# Designing a minibinder against a Sulfolobaceae metal-binding protein

The target is a metal-binding protein from Sulfolobaceae, and the binder is an 87-residue helical minibinder.

Target sequence: MEDSRSLKKAEISVKQGRIVKLVSSDSFFSIFVFLGKDKSKDHILDEDSCDCKSFVFRKIYRGDGFCYHVLALKMAMEKENYRTLRASSKEVFEVLLEIHAYGKSLKLRKLLVRQ

Starting binder sequence: MEEEEEEEAELSPKEMAKRIMKRLEEDDVHRFFLERFLNLIRRLLKIARSMLRKASSASSSARASVAEQIDYAAELVYYIAELKASQ

In silico complex, binder last:
């Protein structure tokens, strides 16, 4: 069950601040985002799933297992070691659209700088 | 002084659907990403509709903002489904 390389990558990712919780201040809607770095994309995830290729591959061919992004989220939640950003419902919607349309959200980066 | 040289207009639901579908089709496993995206949008839409029904006493501008988001999201889902069916 445990993969020591994936766990190490996850630990490093949490320490690098890659896990962000984006919360709508006018609703109970929230998403977690694993921030892209350099050429990598932003990934929307929860404790059970991720939108990365590694997760989809594991689901299709293994039937179980988690990508290191999900492992990182689990670690971050257990230790409460993630940034929480609050935004309007419209801003959360815009971030969601940008990640899927462009692979990264500029709106999310602006929120990170301001908060 | 201007920090950006170009301003982008907001995309319509139809234009946004085309942009998302184009990008998702470039990935080998785009079907899984598309369905996950639609599920997230449907969750947001359900919550927004519930908020609108319960906020009858809220200001008219607050209700209008939520209604606009609902309309955009619903049209987006419609156009994505239309594009998917044409594939």
């Amino acid at each position: 069950m445990e993969d020591s390389r994936s766990l190490k990558k996850a630990e490093i990712s949490v320490k690098q601040g890659r896990i962000v919780k984006l919360v709508s201040s006018d609703s109970f809607f929230s998403i977690f985002v694993f921030l892209g770095k350099d050429k990598s994309k932003d990934h929307i995830l929860d404790e059970d799933s991720c939108d990365c290729k590694s997760f989809v591959f594991r689901k299709i061919y293994r039937g179980d297992g988690f990508c290191y992004h999900v492992l990182a989220l689990k670690m971050a939640m257990e230790k409460e070691n993630y940034r929480t950003l609050r935004a309007s419902s419209k801003e959360v919607f815009e971030v969601l659209l940008e990640i899927h349309a462009y692979g990264k959200s500029l709106k999310l980066r602006k929120l990170l700088v301001r908060q | 002084m201007e920090e950006e040289e170009e301003e982008e207009a907001e995309l319509s639901p139809k234009e946004m659907a085309k942009r998302i579908m184009k990008r998702l089709e470039e990935d080998d496993v785009h079907r899984f990403f598309l369905e996950r995206f639609l599920n997230l949008i449907r969750r947001l839409l359900k919550i927004a509709r519930s908020m609108l029904r319960k906020a009858s006493s809220a200001s008219s501008s607050a209700r209008a903002s939520v209604a606009e988001q609902i309309d955009y999201a619903a049209e987006l889902v419609y156009y994505i489904a239309e594009l998917k069916a044409s594939q």

The starting design laid helices 2, 3 and 4 against the target. Helix 2 met the target's helical stretch I99 to Y102: binder R23 hydrogen-bonded to the backbone of I99 and H100, while I20 touched H100 and A101. Helix 3 carried most of the contact. Its F32 and F33 sat near target V56, its R36 reached the loop around S49 and C50, its F37 met L97 and H100, and its L44 met F29 and F93. On helix 4, Q69 hydrogen-bonded to S89, and Y72 and A73 touched F93. The site is therefore mixed: oily patches around F29, F93 and L97, beside a polar loop at S49 to D51.

No laboratory data stand behind any of this: the structures are models, and each effect was called from how a structure prediction model scored the interface. Each mutant was built on the working design, which was replaced only when a mutant scored better.

## 1. R to V at position 19

This substitution, on helix 2, is predicted to leave binding about the same, so the working design stayed as it was. R19 had rested against target A101 and Y102, and V19 touched the same two residues. The likely reason is that nonpolar contact, which valine can also supply, mattered more here than arginine's charge. Elsewhere, binder F32 lost its contact with I60.

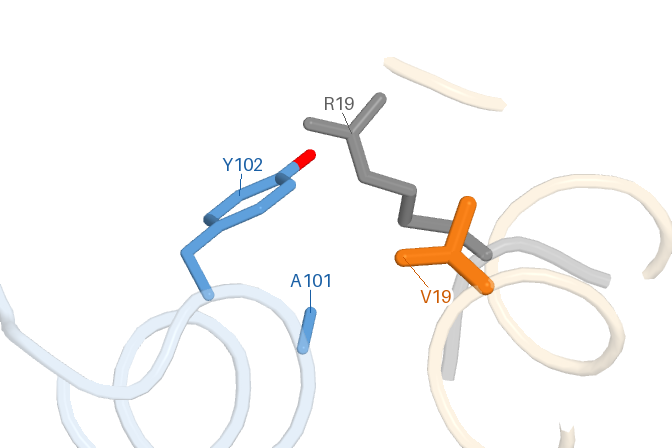
Close-up of R to V at position 19, with the old side chain in gray, the new one in orange and target residues A101 and Y102 in blue. The close-ups each come from a single predicted structure, whose polar contacts are dashed; the description keeps to bonds found in a majority of the models.

## 2. E to N at position 10, R to N at position 23, L to F at position 40

Together these three substitutions made no real difference by the score, and the working design was kept. N10 removed a like-charge clash with target E94. N23 did the same with K41, but held only the hydrogen bond to the backbone of H100 and lost the one to I99, along with contact to Y102. F40 kept L96 and added F29, I31 and I44. Gains and losses may have offset one another, since the shorter N23 gave up contacts while the larger F40 gained them.

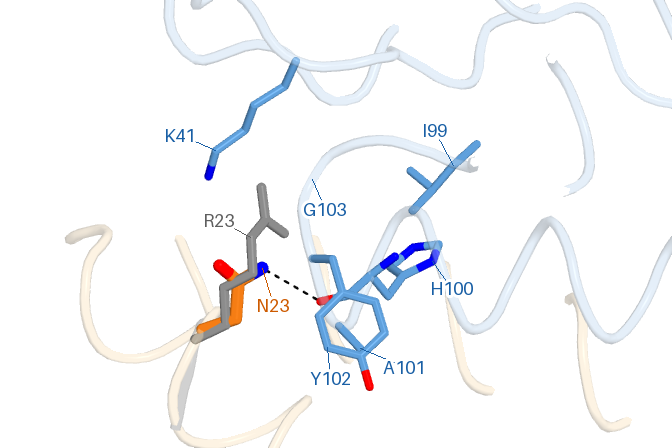
Close-up of R to N at position 23, with target residues K41, I99, H100, A101, Y102 and G103.

## 3. D to P at position 27, R to M at position 43, L to Q at position 76

This mutant was inferior by the score and was set aside. The binder also settled in a different pose, which limits any residue-by-residue comparison. D27, in the loop before helix 3, had only grazed target K53, and P27 touched nothing consistently. M43 exchanged F29 for I44 and D46. Q76 made a fuller contact with L97 than L76 had. One possible factor is that Q76 set a polar group against oily L97, but the three changes cannot be separated.

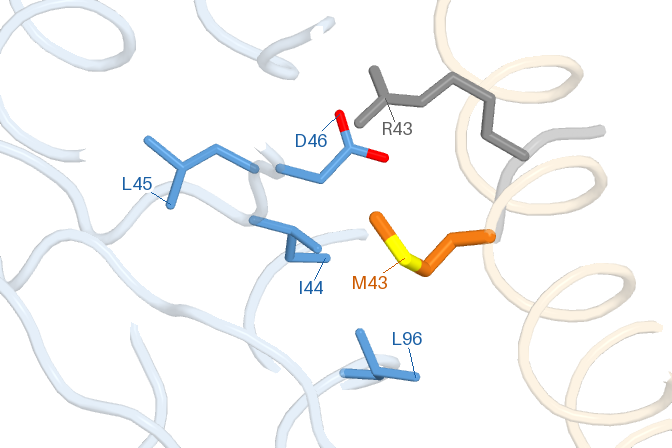
Close-up of R to M at position 43, the old binder laid onto the new pose, with target residues I44, L45, D46 and L96.

## 4. F to N at position 33

Predicted affinity was higher for this mutant, and N33 was carried forward. F33, on helix 3, had sat against target D51, C52 and V56. N33 touched D51 alone, but its side chain hydrogen-bonded to that residue's backbone. A small polar side chain probably suits this acidic loop better than a greasy ring does. As this was the only substitution, the gain belongs to it. Nearby, binder D27 gained contact with K53, while F32 lost I60.

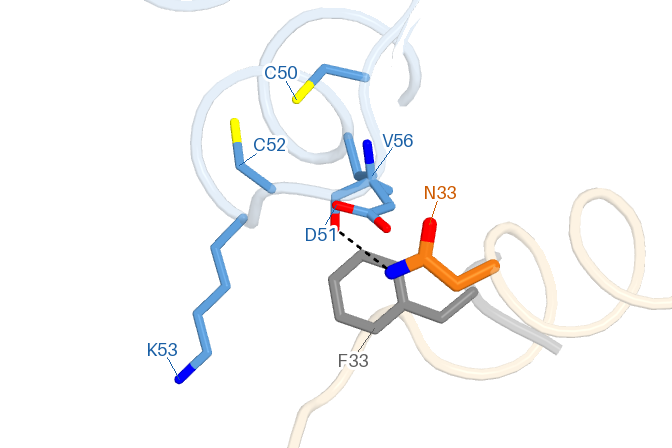
Close-up of F to N at position 33, with target residues C50, D51, C52, K53 and V56.

## 5. H to S at position 30, I to G at position 47, Q to L at position 69

The trio is predicted to improve binding, and all three substitutions joined the working design. Position 30 had no lasting target contact before or after. G47 gave up I47's contact with F29 and only grazed S27. On helix 4, Q69 had hydrogen-bonded to S89 and to the backbone of K90. L69 lost those bonds but still lay against S89, K90 and F93. Leucine's nonpolar side chain may suit F93 better, though nothing here isolates it from the other two.

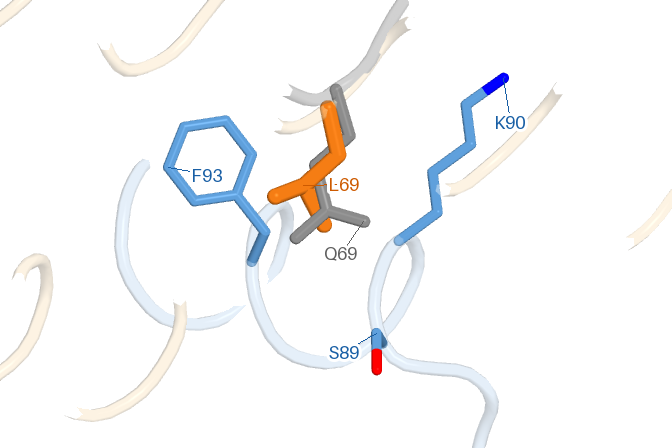
Close-up of Q to L at position 69, with target residues S89, K90 and F93.

## 6. V to Q at position 29, E to R at position 68, A to E at position 73

This combination is expected to hurt binding badly, and it was dropped. The model could not place the mutant reliably, so its new contacts cannot be read. In the working design, V29 had touched target V56 and I60, A73 had touched F93, and E68 had only brushed K90. A plausible cause is that Q29 and E73 put polar or charged groups where small nonpolar ones had met oily residues. R68 also set a positive charge near K90, and the shares of blame remain unknown.

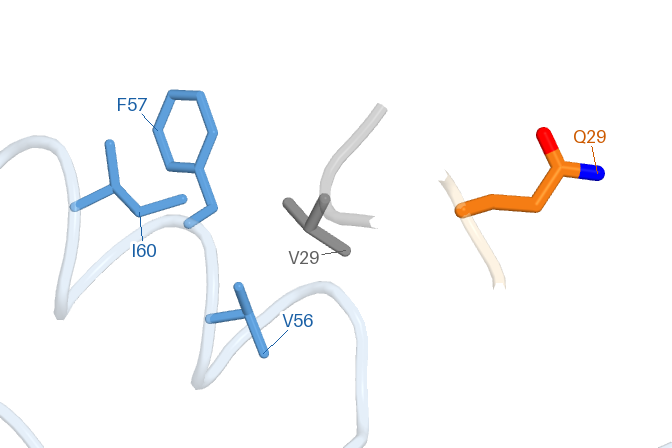
Close-up of V to Q at position 29, the mutant laid onto the earlier design's pose, with target residues V56, F57 and I60.

## 7. M to V at position 16, R to I at position 36, F to Y at position 37

Far inferior by the score, this mutant left the working design unchanged. Again there was no dependable pose to inspect, so only the old contacts are informative. M16 had met target L97, and F37 had met L97 and H100. R36 had hydrogen-bonded to S49 and to the backbone of I44 and S49, while also touching C50. Isoleucine's side chain cannot form hydrogen bonds, which probably contributed, although the other two substitutions may have mattered as much.

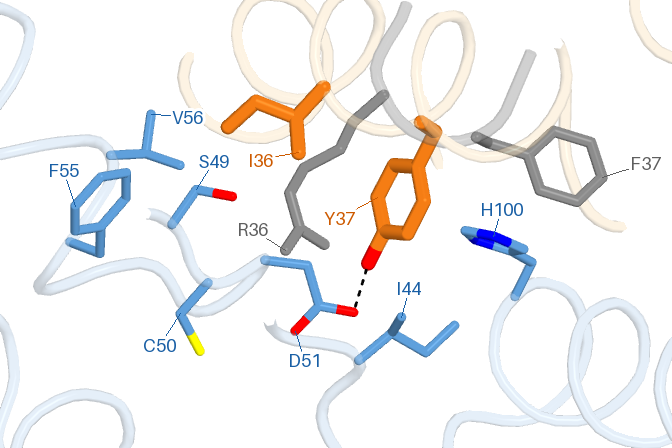
Close-up of F to Y at position 37 and R to I at position 36, with target residues I44, S49, C50, D51, F55, V56 and H100.

## 8. E to R at position 26, L to F at position 44, A to S at position 74

This mutant is predicted to bind better, and its three substitutions were carried forward. Positions 26 and 74 made no lasting target contact in either version. At position 44 on helix 3, leucine had touched F29 and F93, and phenylalanine kept both while adding F28. The larger nonpolar ring likely suits this aromatic patch, though the trio was never split. A48 and M51 also gained F28, R23 gained H100, and L69 lost F93.

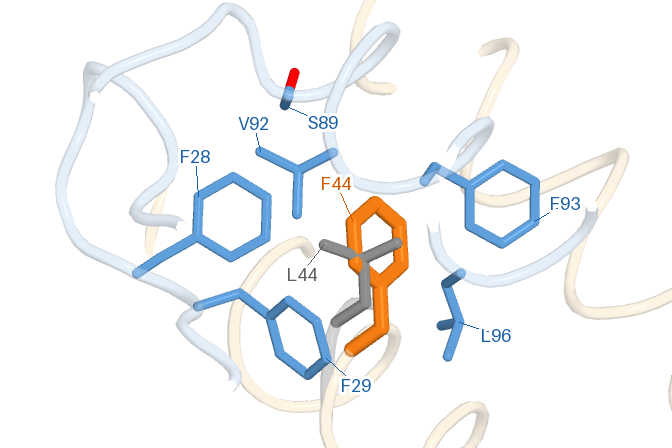
Close-up of L to F at position 44, with target residues F28, F29, S89, V92, F93 and L96.

## 9. R to Q at position 23, L to I at position 40, L to F at position 69

Predicted affinity was lower, and the working design stood. R23 had hydrogen-bonded to the backbone of I99 and H100 and touched H100, A101 and Y102, whereas Q23 kept only A101. I40 held L96 but lost I44. F69 gained F93 while keeping S89 and K90, so contact at that position grew even as the mutant scored worse. The shorter, uncharged Q23 is a reasonable suspect, but not a proven one.

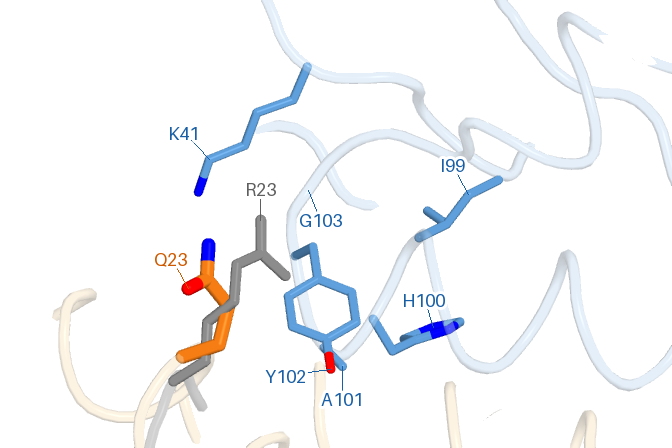
Close-up of R to Q at position 23, with target residues K41, I99, H100, A101, Y102 and G103.

## 10. E to M at position 5, A to R at position 62, V to L at position 66

These substitutions were neutral by the score, and none was adopted. E5, on helix 1, had made no lasting contact, while M5 reached target Y102 and L106. R62 touched nothing consistently, and L66 grazed S89 just as V66 had. The new contacts from M5 brought no predicted benefit, and the contact pattern does not say why.

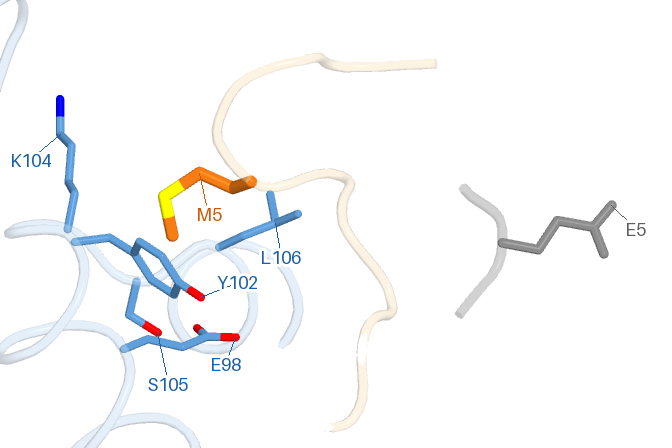
Close-up of E to M at position 5, the old binder laid onto the new pose, with target residues E98, Y102, K104, S105 and L106.

## 11. E to R at position 8, L to A at position 69, L to D at position 76

Binding is predicted to be severely impaired in this mutant, and it was rejected. Its pose shifted. R8 gained contact with target Y102 and L106, but A69 kept only S89, losing K90, and D76 lost the slight touch L76 had made with L97. R23 lost H100 and Y102, and R36 lost its hydrogen bond to the backbone of S49. Alanine's smaller side chain may explain the thinner contact at position 69, but the overall drop cannot be assigned to one change.

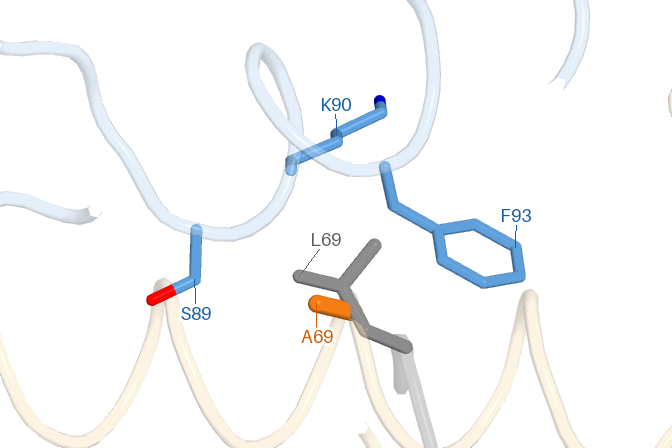
Close-up of L to A at position 69, with target residues S89, K90 and F93.

## 12. E to V at position 6

This lone substitution on helix 1 is expected neither to help nor to hurt, and E6 was retained. Neither side chain made lasting contact with the target. With nothing to gain or lose at the interface, even a change from charged to oily probably had little to act on.

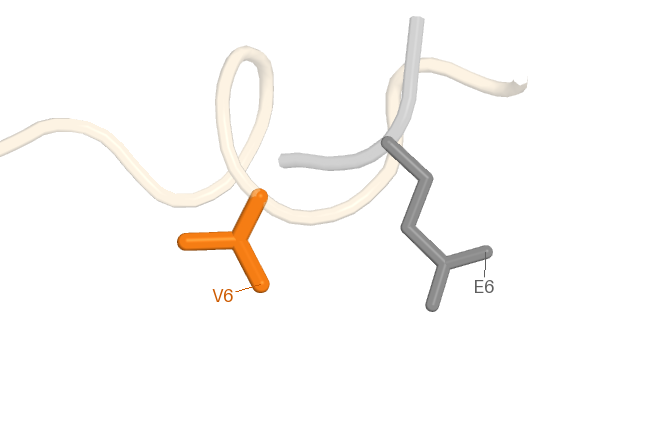
Close-up of E to V at position 6, the old binder laid onto the new pose, with no target residue close enough to be drawn.

## 13. E to N at position 8

Predicted binding was essentially unchanged, and the working design kept E8. This loop residue had no lasting target contact, and N8 had none either. Removing the negative charge did not register, presumably because the side chain sat away from the interface.

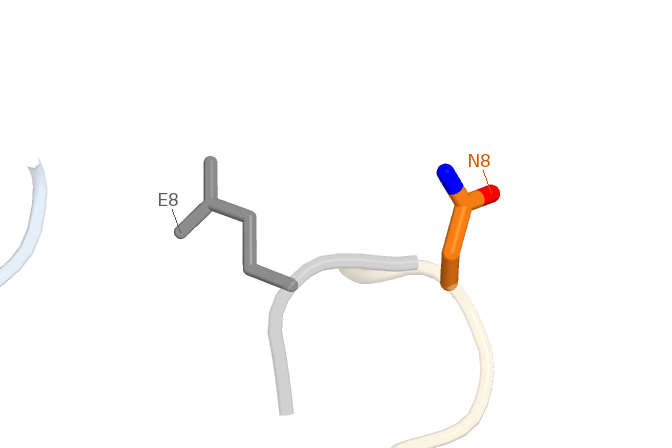
Close-up of E to N at position 8, the old binder laid onto the new pose, with no target residue close enough to be drawn.

## 14. M to T at position 16, F to Y at position 37, L to D at position 69

By the score this mutant was greatly inferior, and it was discarded. The model offered no trustworthy pose for it. The working design had M16 against target L97, F37 against L97 and H100, and L69 against S89 and K90. All three substitutions added polarity, which probably fits poorly beside L97 in particular. Which of them did the damage is unresolved.

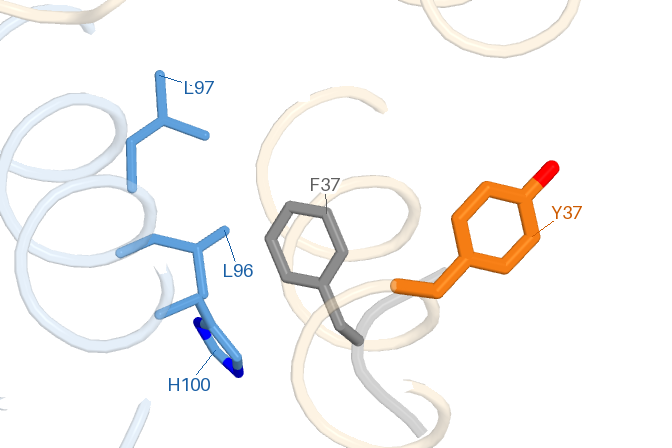
Close-up of F to Y at position 37, the mutant laid onto the earlier design's pose, with target residues L96, L97 and H100.

## 15. R to L at position 23, F to T at position 37, L to T at position 40

The combination is predicted to impair binding severely, so nothing was carried forward. Its pose, too, was unreliable. R23 had supplied hydrogen bonds to the backbone of I99 and H100, F37 had covered L97 and H100, and L40 had touched I44 and L96. Leucine's side chain cannot replace those hydrogen bonds, and threonine is smaller and more polar than either residue it replaced. Any of these losses could have contributed.

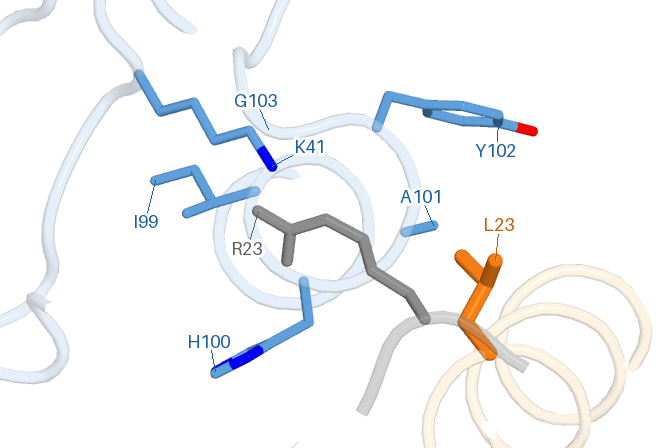
Close-up of R to L at position 23, with target residues K41, I99, H100, A101, Y102 and G103.

## 16. E to A at position 8, F to H at position 44, L to F at position 69

Predicted affinity fell sharply, and the working design was retained. No reliable pose came out for this mutant. E8 had made no lasting contact, L69 had met target S89 and K90, and F44 had touched F28, F29 and F93. Histidine is also aromatic, but it is more polar, which may make it a poorer partner for three phenylalanines. F69 was changed at the same time, so the inference stays tentative.

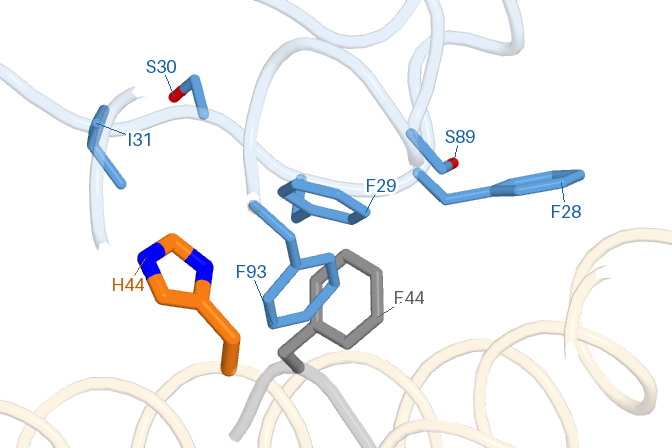
Close-up of F to H at position 44, with target residues F28, F29, S30, I31, S89 and F93.

## 17. R to M at position 36, F to M at position 44, M to F at position 51

This mutant is expected to hurt binding, and it was not adopted. M36 lost every hydrogen bond R36 had made to S49 and to the backbone of I44 and S49, touching only D51 instead. M44 kept F29 and F93 but lost F28. F51 met D26 and F28, as M51 had. The loss of polar bonding at position 36 is the clearest change, though not an isolated one. N33 also lost its contact with D51.

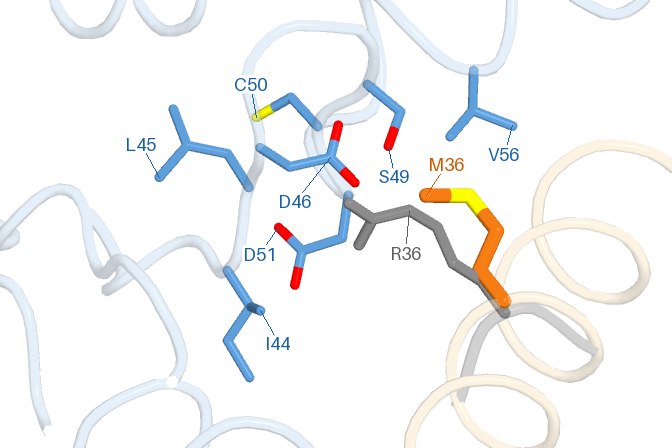
Close-up of R to M at position 36, with target residues I44, L45, D46, S49, C50, D51 and V56.

## 18. R to H at position 19, N to L at position 33, G to N at position 47

The trio was inferior by the score, and the working design remained in place. H19 kept Y102 but lost A101 and R19's hydrogen bond to Y102. L33 touched D51 and V56 but could not hydrogen-bond to the backbone of D51 as N33 had. N47 gained a hydrogen bond to the backbone of F28. An oily residue back at position 33 probably suited the acidic loop less well, though H19 may share the cost.

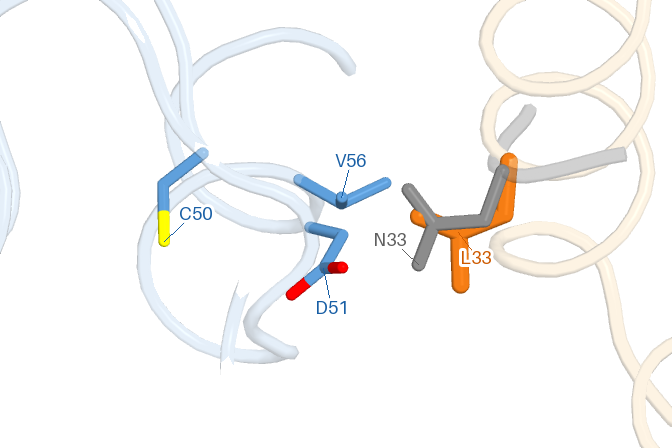
Close-up of N to L at position 33, with target residues C50, D51 and V56.

## 19. A to R at position 62

Tried alone, this helix 4 substitution is predicted to change little, and A62 stayed. The alanine had made no lasting contact, while R62 formed a salt bridge with target D26, and L69 gained F93. The new ion pair brought no visible benefit, perhaps because both charges are also well satisfied by water.

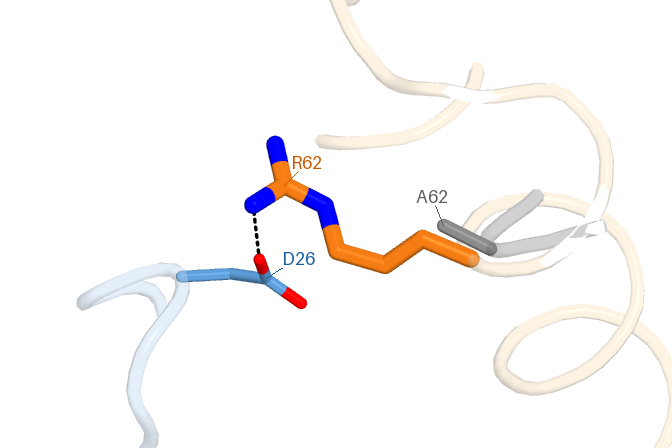
Close-up of A to R at position 62, with target residue D26.

## The final design

The best design overall was the mutant from trial 8. It carries S30, N33, G47, L69, R26, F44 and S74, and scored far better than the start.

Final binder sequence: MEEEEEEEAELSPKEMAKRIMKRLERDDVSRFNLERFLNLIRRFLKGARSMLRKASSASSSARASVAELIDYASELVYYIAELKASQ

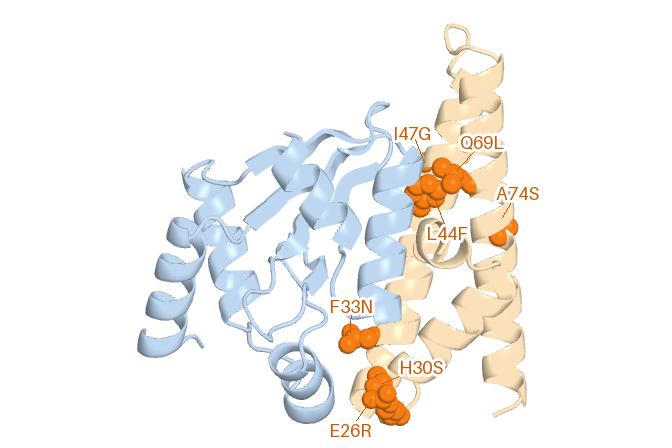
The whole final complex, with the target in pale blue, the binder in pale orange and the side chains that differ from the start as orange spheres.

## What this target wants from a binder

The predictions favor a binder that matches each part of the site in kind. Beside the acidic loop at D51, position 33 wants a small polar side chain. Asparagine there is the one gain seen in isolation, and the mutant that put leucine back scored worse.

Around F28, F29 and F93, position 44 appears to want a large nonpolar ring. Phenylalanine arrived in a winning trio, while histidine and methionine each appeared in losing ones. Positions 16 and 37, which face L97, are best left as methionine and phenylalanine, since every mutant that altered them scored far worse, always alongside other changes. Positions 29 and 73 likewise seem to call for small nonpolar residues.

Two arginines look worth keeping for their hydrogen bonds to the target's backbone: R36 at I44 and S49, and R23 at I99 and H100. Both mutants that replaced R36 with an oily residue lost ground. R23 is less clear-cut, because asparagine, which kept one of its bonds, came out neutral within a trio. At position 69, leucine is the favored choice, but its own contribution was never isolated.

What to avoid is polarity against the oily patches and oily side chains at the D51 loop. Extra contacts at the edge deserve little faith: M5 and R62 both gained some without any predicted benefit. Substitutions away from the interface, at positions 6 and 8, were neutral when made alone.